A nanobody against a DUF2442 domain-containing protein

The surface this nanobody covers is largely helical and rich in acidic side chains, with tryptophans and leucines set among them and loops and strands alongside. It belongs to a DUF2442 domain-containing protein from Gammaproteobacteria, and the sequence shown may be just one domain. All structures and binding outcomes here are computed predictions, not experimental measurements.

Target sequence: MNTPIDLKLDGKTVARITACSYETPWATGKVEFEDQSLFKKLIAVTSMSSFDLEMDELGLEDDEEERIWNSKLGELGISWDDLKLDHDGRWAISPADSDSQPIFSPRFYESGFMDWRQ

Starting nanobody, 126 residues: QVQLVESGGGLVQAGGSLRLSCAASGNLFILRTMGWYRQTPGSQRELVATIKNYENFDAGNTNYVDSVKGRFTISGDNAKNTVYLQMSSLKPEDTAVYYCNLKQFDPESEKRYKYWGQGTQVTVSS

Structure prediction before any mutation:
Amino acid sequence: MNTPIDLKLDGKTVARITACSYETPWATGKVEFEDQSLFKKLIAVTSMSSFDLEMDELGLEDDEEERIWNSKLGELGISWDDLKLDHDGRWAISPADSDSQPIFSPRFYESGFMDWRQ
Amino acid sequence: QVQLVESGGGLVQAGGSLRLSCAASGNLFILRTMGWYRQTPGSQRELVATIKNYENFDAGNTNYVDSVKGRFTISGDNAKNTVYLQMSSLKPEDTAVYYCNLKQFDPESEKRYKYWGQGTQVTVSS
């Protein structure tokens, strides 16, 4: 896959991806955003997804789980609207010599890396 | 109001295979995660596999517990609102009641919903 790769959200380039590697079914790359606020938000959304999975292992009562979920959302500084960023249908990549192609399950990390599925 | 209908459980010899299905119906949102959990008597439910925001059979964010990696595959069929758990190389320790789970979010109403199926028994004989 030719780098740099354009990362697109709703058809608009939001970041560039370099240093790609692939280990089926995941691709990984270093991602550089111009809008750091957006990048921080995407990291928080990724963290929220991980936290949601961890909660299922705690055996919490439903009302306690709901309170902890809402508290975590506030702790991460994201809104309910920000969770829409997790929608697979909104994301694509455009490698330098290739047509735009959809990607799935993008995840963003404080390390400056992301991973996704093709 | 979502309903989950599980199927595909049963008795199988060690080394065998089973395919579980979970069909979801009702008011389904785009932002959802479906998965399989299992439980033995006297233990908490254990995550087995999840798939999030799936669009087709070989896409979506999947996660597996370590003990099933390489043996179990979760997949989805968006047209049928169904997820599958293909279980291969089954071991006696995989014996459990397997539950389908669905979690979903509605950002406009700021509500989170979680649903469980009734469970399907998987028994792996030695």

Numbering runs sequentially along each chain, with no antibody scheme. At the start, the binder's CDR3 lies across the target's Asp52, Asp56, Glu65, Trp69, Trp80 and Lys84. CDR1 touches the target's His87, while CDR2 and the nearby framework reach its Ser49, Leu53, Asp86, Phe104, Ser105 and Arg117. Each candidate makes one swap in the parent, meaning the best design so far, and is compared with it.

We begin in CDR3 with Arg112Thr. The arginine forms salt bridges with the target's Asp52 and Glu65 and rests against its Trp69. Predicted affinity drops sharply, and the starting design remains the parent. The variant has no dependable placement on the target, so there are no new contacts to read. Threonine is short and uncharged, and presumably can neither reach the carboxylates nor cover the tryptophan ring as arginine does.

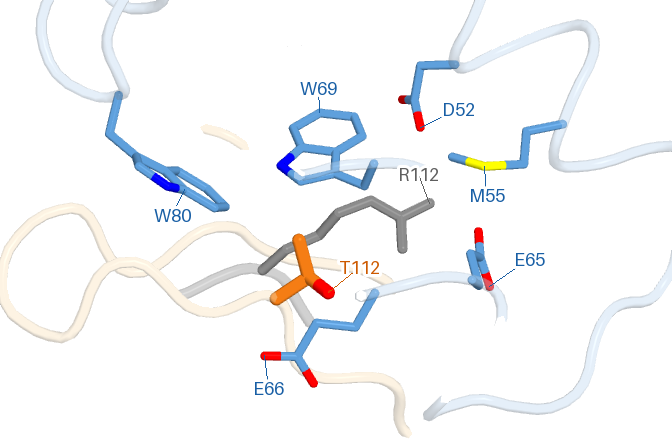
Arg112Thr near the target's Asp52, Glu65, Trp69 and Trp80, with the old side chain in gray, the new one in orange and target residues in blue. These views use one predicted model apiece and draw its polar contacts as dashes; some don't hold up in repeat predictions, and the text doesn't count them.

Glu110Met, also in CDR3, replaces a glutamate that lies against the target's Trp80. Relative to the parent, the swap is predicted to strongly disfavor complex formation, and it is dropped. The complex cannot be modelled with any certainty. Methionine is ordinarily a good partner for an aromatic ring, so the one known contact does not explain the loss.

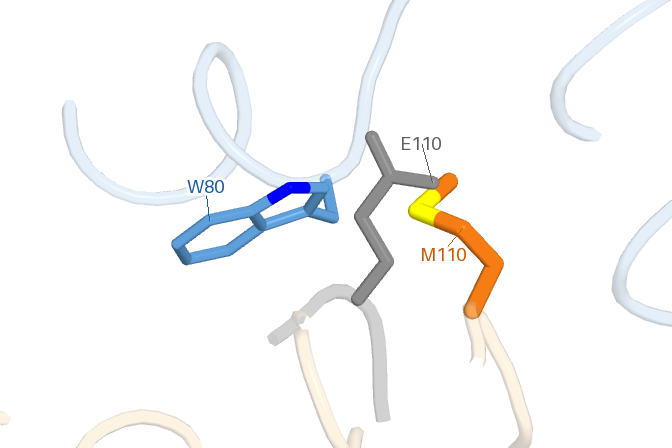
Glu110Met beside the target's Trp80.

Next door, Lys111Ile changes a CDR3 residue that only grazes the target's Trp80. We'd expect this variant to bind on par with the parent, which stays. Isoleucine grazes the same ring. Elsewhere, the binder's Trp116 meets the target's Asp56 and the binder's Pro107 comes off Trp80. Position 111 seems too peripheral for this change of chemistry to matter much.

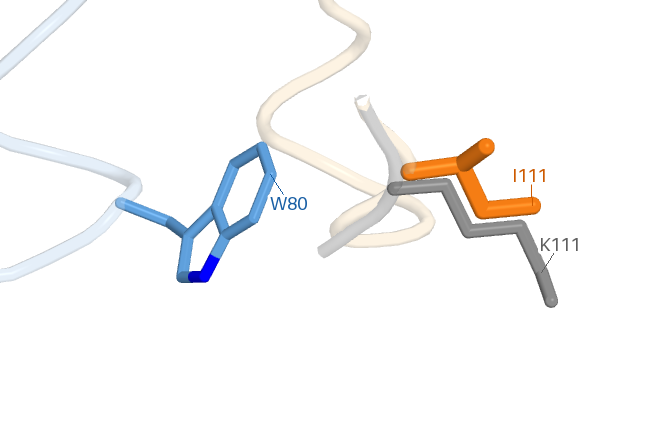
Lys111Ile with the target's Trp80.

Lys114Arg alters a CDR3 lysine that is salt-bridged to the target's Asp56 and Glu65. Predicted affinity improves, and this candidate becomes the parent. Arginine keeps the same partners, although the binder's Tyr37 loses its hold on Asp56 and its Leu31 leaves the target's His87. The likely advantage is geometric: a broad guanidinium group can engage neighboring carboxylates at once more easily than a lysine amine can.

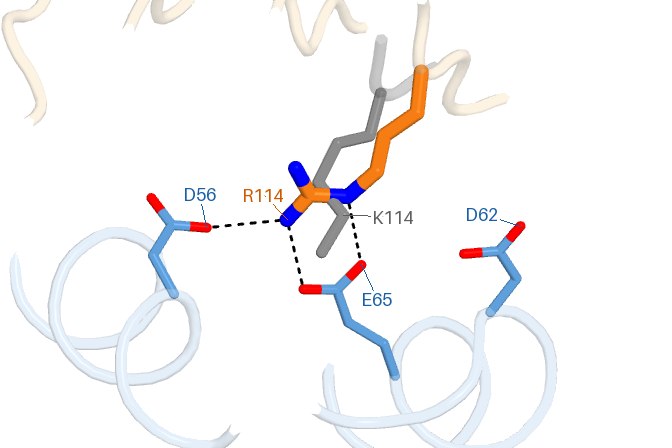
Lys114Arg among the target's Asp56, Asp62 and Glu65.

Phe105Tyr adds a hydroxyl to a CDR3 ring that sits against the target's Trp69 and Trp80. In the prediction, complex formation is essentially unaffected, so phenylalanine stays. Tyrosine preserves the aromatic contacts and adds a hydrogen bond to the target's Asp52. That bond may merely repay the cost of stripping water from the polar groups, leaving the ring as the useful part.

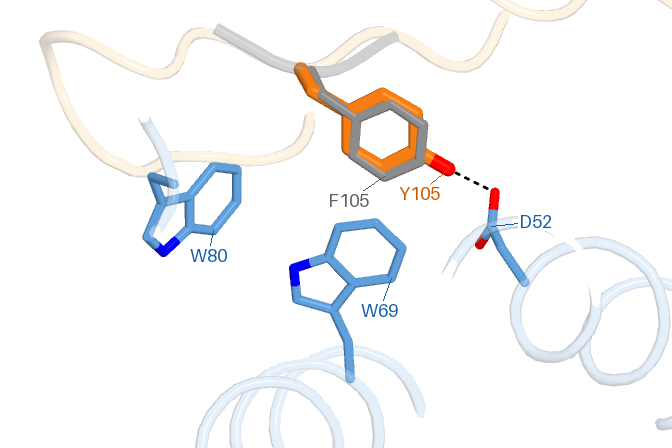
Phe105Tyr with the target's Asp52, Trp69 and Trp80.

Pro107Phe takes out a CDR3 proline that contacts the target's Trp80 and Lys84. Binding should be about as strong as the parent's, by the prediction, and the swap is not kept. Phenylalanine holds those contacts and extends to the target's Leu83, which the binder's Leu31 now stops touching. The binder's Arg112 also gains a salt bridge to the target's Glu66. This looks like a redistribution of contacts with little net benefit.

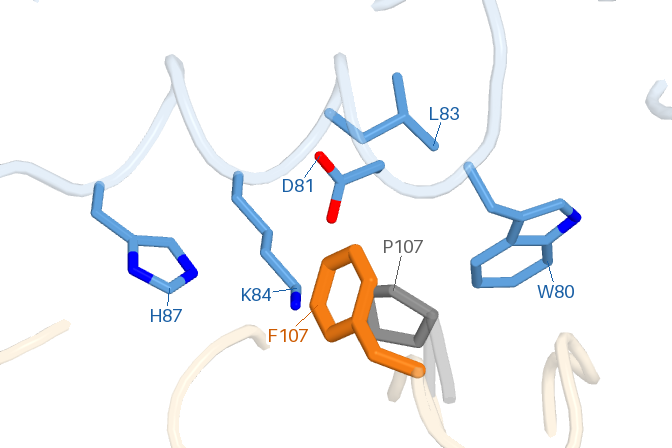
Pro107Phe near the target's Trp80, Leu83, Lys84 and His87.

In CDR2, Asn56Thr changes a binder residue with no consistent target contact. Computed affinity is maintained, and the parent is unchanged. Threonine finds no lasting partner either, as one might expect when one small polar residue replaces another outside the contact surface.

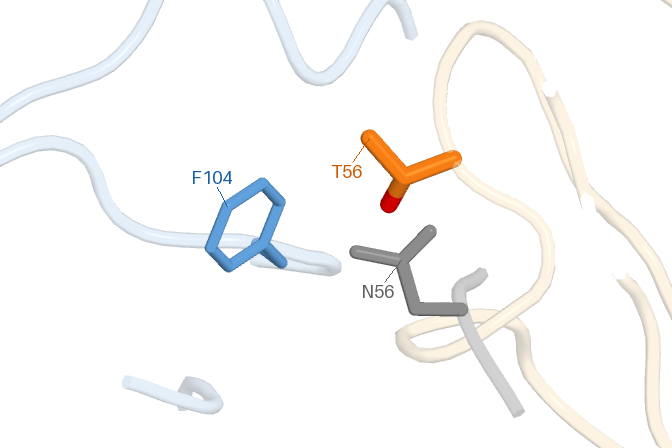
Asn56Thr and the target's Phe104, with the old binder superimposed on the new pose.

Back in CDR3, Pro107Lys puts a positive charge where proline meets the target's Trp80 and Lys84. The prediction is that this heavily disfavors the complex, and the parent stands. No reliable binding arrangement emerges. Since phenylalanine is tolerated, losing proline's rigidity is unlikely to be the whole cause. More plausibly, a flexible, charged side chain suits this nonpolar contact poorly and is repelled by Lys84, even with the target's Asp81 nearby.

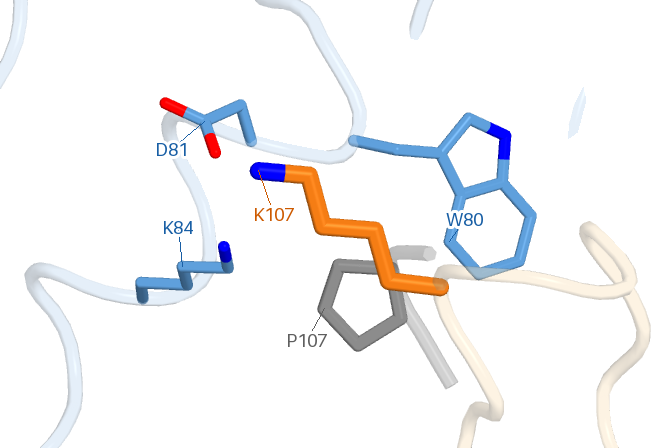
Pro107Lys superimposed on the parent's pose, with the target's Trp80, Asp81 and Lys84.

Asp106Ser removes a charge from a CDR3 residue that just brushes the target's Trp80. We'd expect binding comparable to the parent's, and aspartate is retained. Serine is equally marginal. The binder's Phe105 trades the target's Trp69 for Leu83, its Leu31 loses Leu83, and its Asn63 picks up the target's Leu53. The negative charge at 106 appears dispensable, at least when the replacement is small and polar.

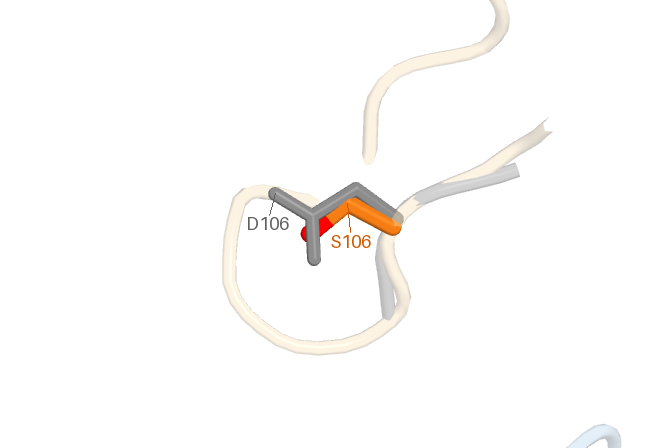
Asp106Ser, with no target residue close enough to be drawn.

Asn56Val tries a nonpolar side chain at the CDR2 position where asparagine has no regular partner on the target. Predicted affinity holds level, and we keep the parent. Valine also makes no persistent contact. Together with threonine, it suggests that the interface is indifferent to polarity here.

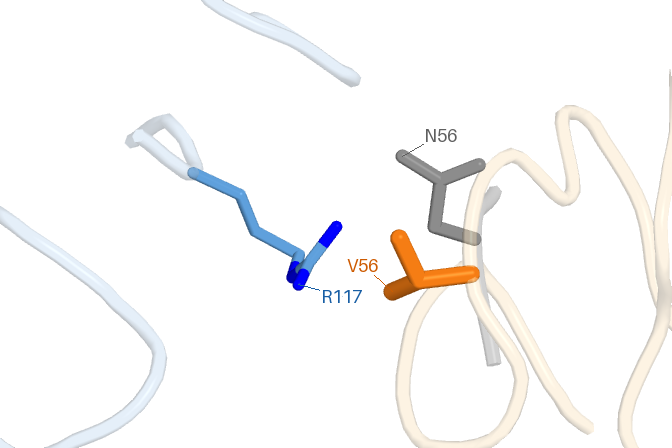
Asn56Val with the target's Arg117.

Pro107Trp brings a larger ring system to the CDR3 proline's place against the target's Trp80 and Lys84. Modelled complex formation is about as favorable as the parent's, so proline stays. Tryptophan touches those residues and also the target's Leu83 and His87. The binder's Asp58, Asn61 and Arg112 gain polar links to the target's Arg117, Ser105 and Glu66, respectively. However, the binder's Ile30 and Leu31 lose His87 and Leu83, and its Lys52 loses a hydrogen bond to the target's Ser49. As with phenylalanine, the ring seems to take over surface that CDR1 already covered.

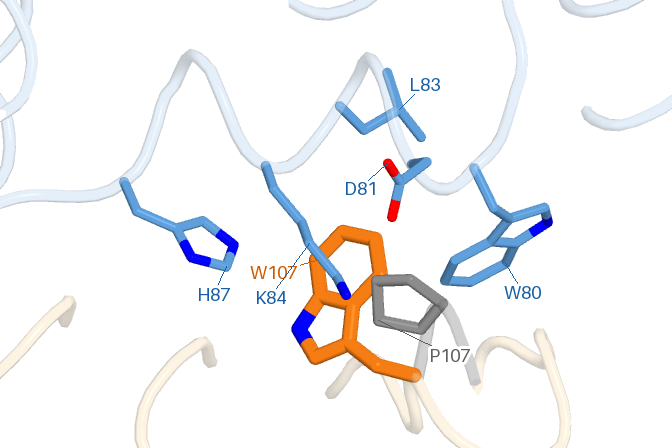
Pro107Trp near the target's Trp80, Leu83, Lys84 and His87.

Glu110Val substitutes a short, branched side chain for the CDR3 glutamate on the target's Trp80. Expected binding is far weaker than the parent's, and the swap is discarded. The variant cannot be placed on the target with confidence. Nonpolar residues of quite different shapes have now fared badly here, which points to a role for the carboxylate, perhaps in shaping the loop or keeping it solvated. The contacts alone cannot settle that.

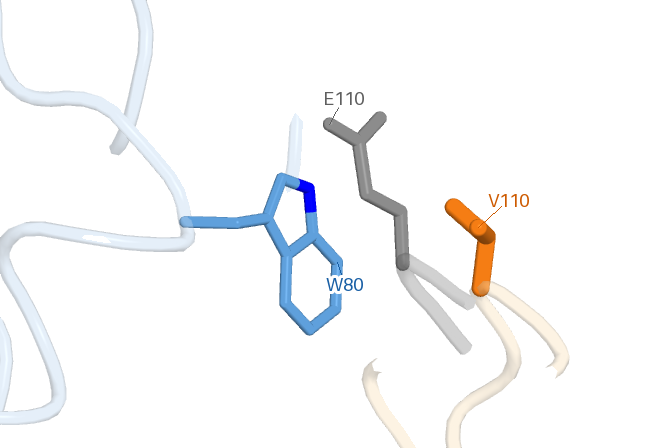
Glu110Val superimposed on the parent's pose, beside the target's Trp80.

Thr50Glu lengthens a CDR2 residue that, in the current parent, only skims the target's Leu53 and Asp56. Computed affinity rises, and this becomes the parent, carrying Arg114 with it. Glutamate settles against both target residues, though that brings its negative charge close to Asp56. The fuller packing may outweigh the repulsion, and the binder's Lys103 and Arg114, which pair with Asp56, could soften it. I would not conclude that the charge itself helps.

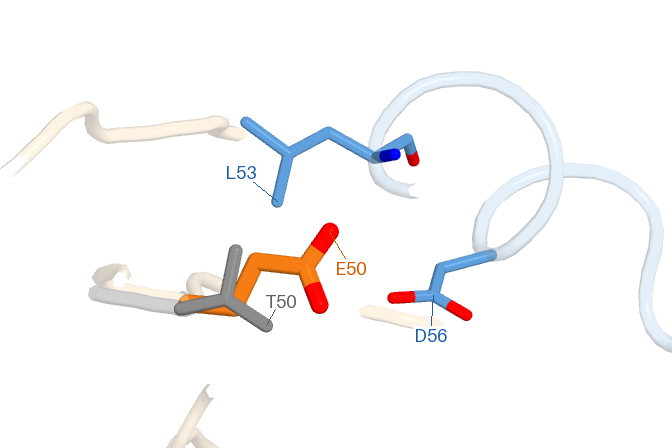
Thr50Glu with the target's Leu53 and Asp56.

In CDR1, Ile30Tyr replaces an aliphatic side chain resting on the target's His87. Relative to the parent, the swap is predicted to favor the complex, and it is carried forward with Glu50 and Arg114. Tyrosine contacts the same histidine. With no new partner to account for the gain, a reasonable inference is that a flat aromatic ring fits the imidazole better than branched isoleucine does.

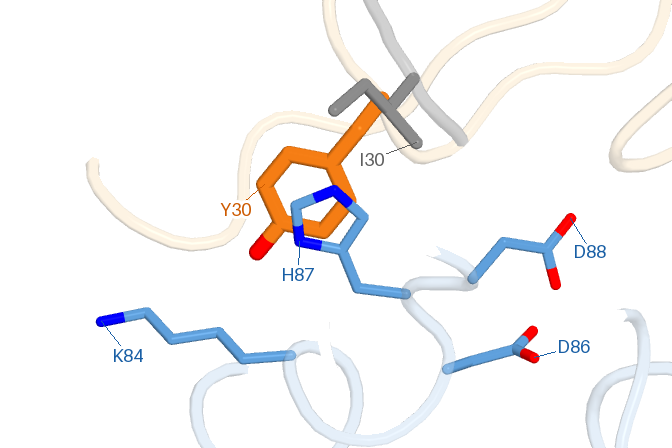
Ile30Tyr near the target's Lys84, Asp86, His87 and Asp88.

Asp106Phe places an aromatic ring where the CDR3 aspartate makes only glancing contact with the target's Trp80. We'd expect much weaker binding than the parent's, and the swap is left behind. There is no trustworthy model of the complex to inspect. Serine was tolerated in an earlier parent, so bulk or hydrophobicity is a likelier cause than the missing charge, possibly through a disturbed loop conformation.

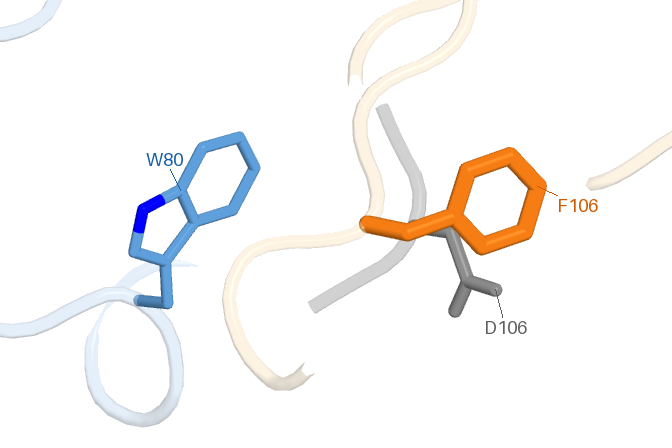
Asp106Phe superimposed on the parent's pose, with the target's Trp80.

The best design overall combines Ile30Tyr, Thr50Glu and Lys114Arg. It is predicted to bind far better than the starting nanobody, and its interface is modelled with confidence.

Final sequence: QVQLVESGGGLVQAGGSLRLSCAASGNLFYLRTMGWYRQTPGSQRELVAEIKNYENFDAGNTNYVDSVKGRFTISGDNAKNTVYLQMSSLKPEDTAVYYCNLKQFDPESEKRYRYWGQGTQVTVSS

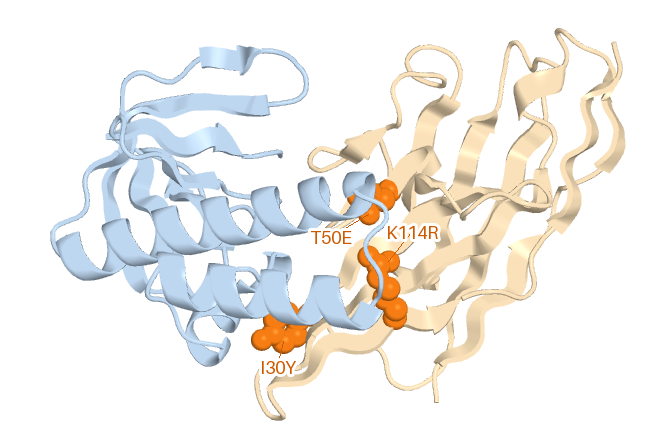
The whole final complex, with the target in pale blue, the binder in pale orange and the side chains that differ from the start as orange spheres.

For this target, the predictions favor long, positive side chains facing the acidic patch of Asp52, Asp56 and Glu65. The binder supplies Lys103, Arg112 and Arg114, with arginine preferred to lysine at 114. The target's Trp69 and Trp80 suit an aromatic ring at binder position 105, either phenylalanine or tyrosine, and glutamate is the favored residue at 110. Away from CDR3, the predictions prefer tyrosine at binder position 30 against the target's His87, and glutamate's longer reach at 50 against its Leu53 and Asp56. The binder's Lys52 pairs with the target's Asp86 in the final model, though it was never varied.

Binder position 107 accepts proline or a large aromatic residue, position 106 seems best kept small and polar, and the swaps tried at 56 and 111 make little predicted difference. The changes the predictions warn against all lie in CDR3: a short, neutral residue at 112, a nonpolar one at 110, lysine at 107 beside the target's Lys84, and a bulky ring at 106.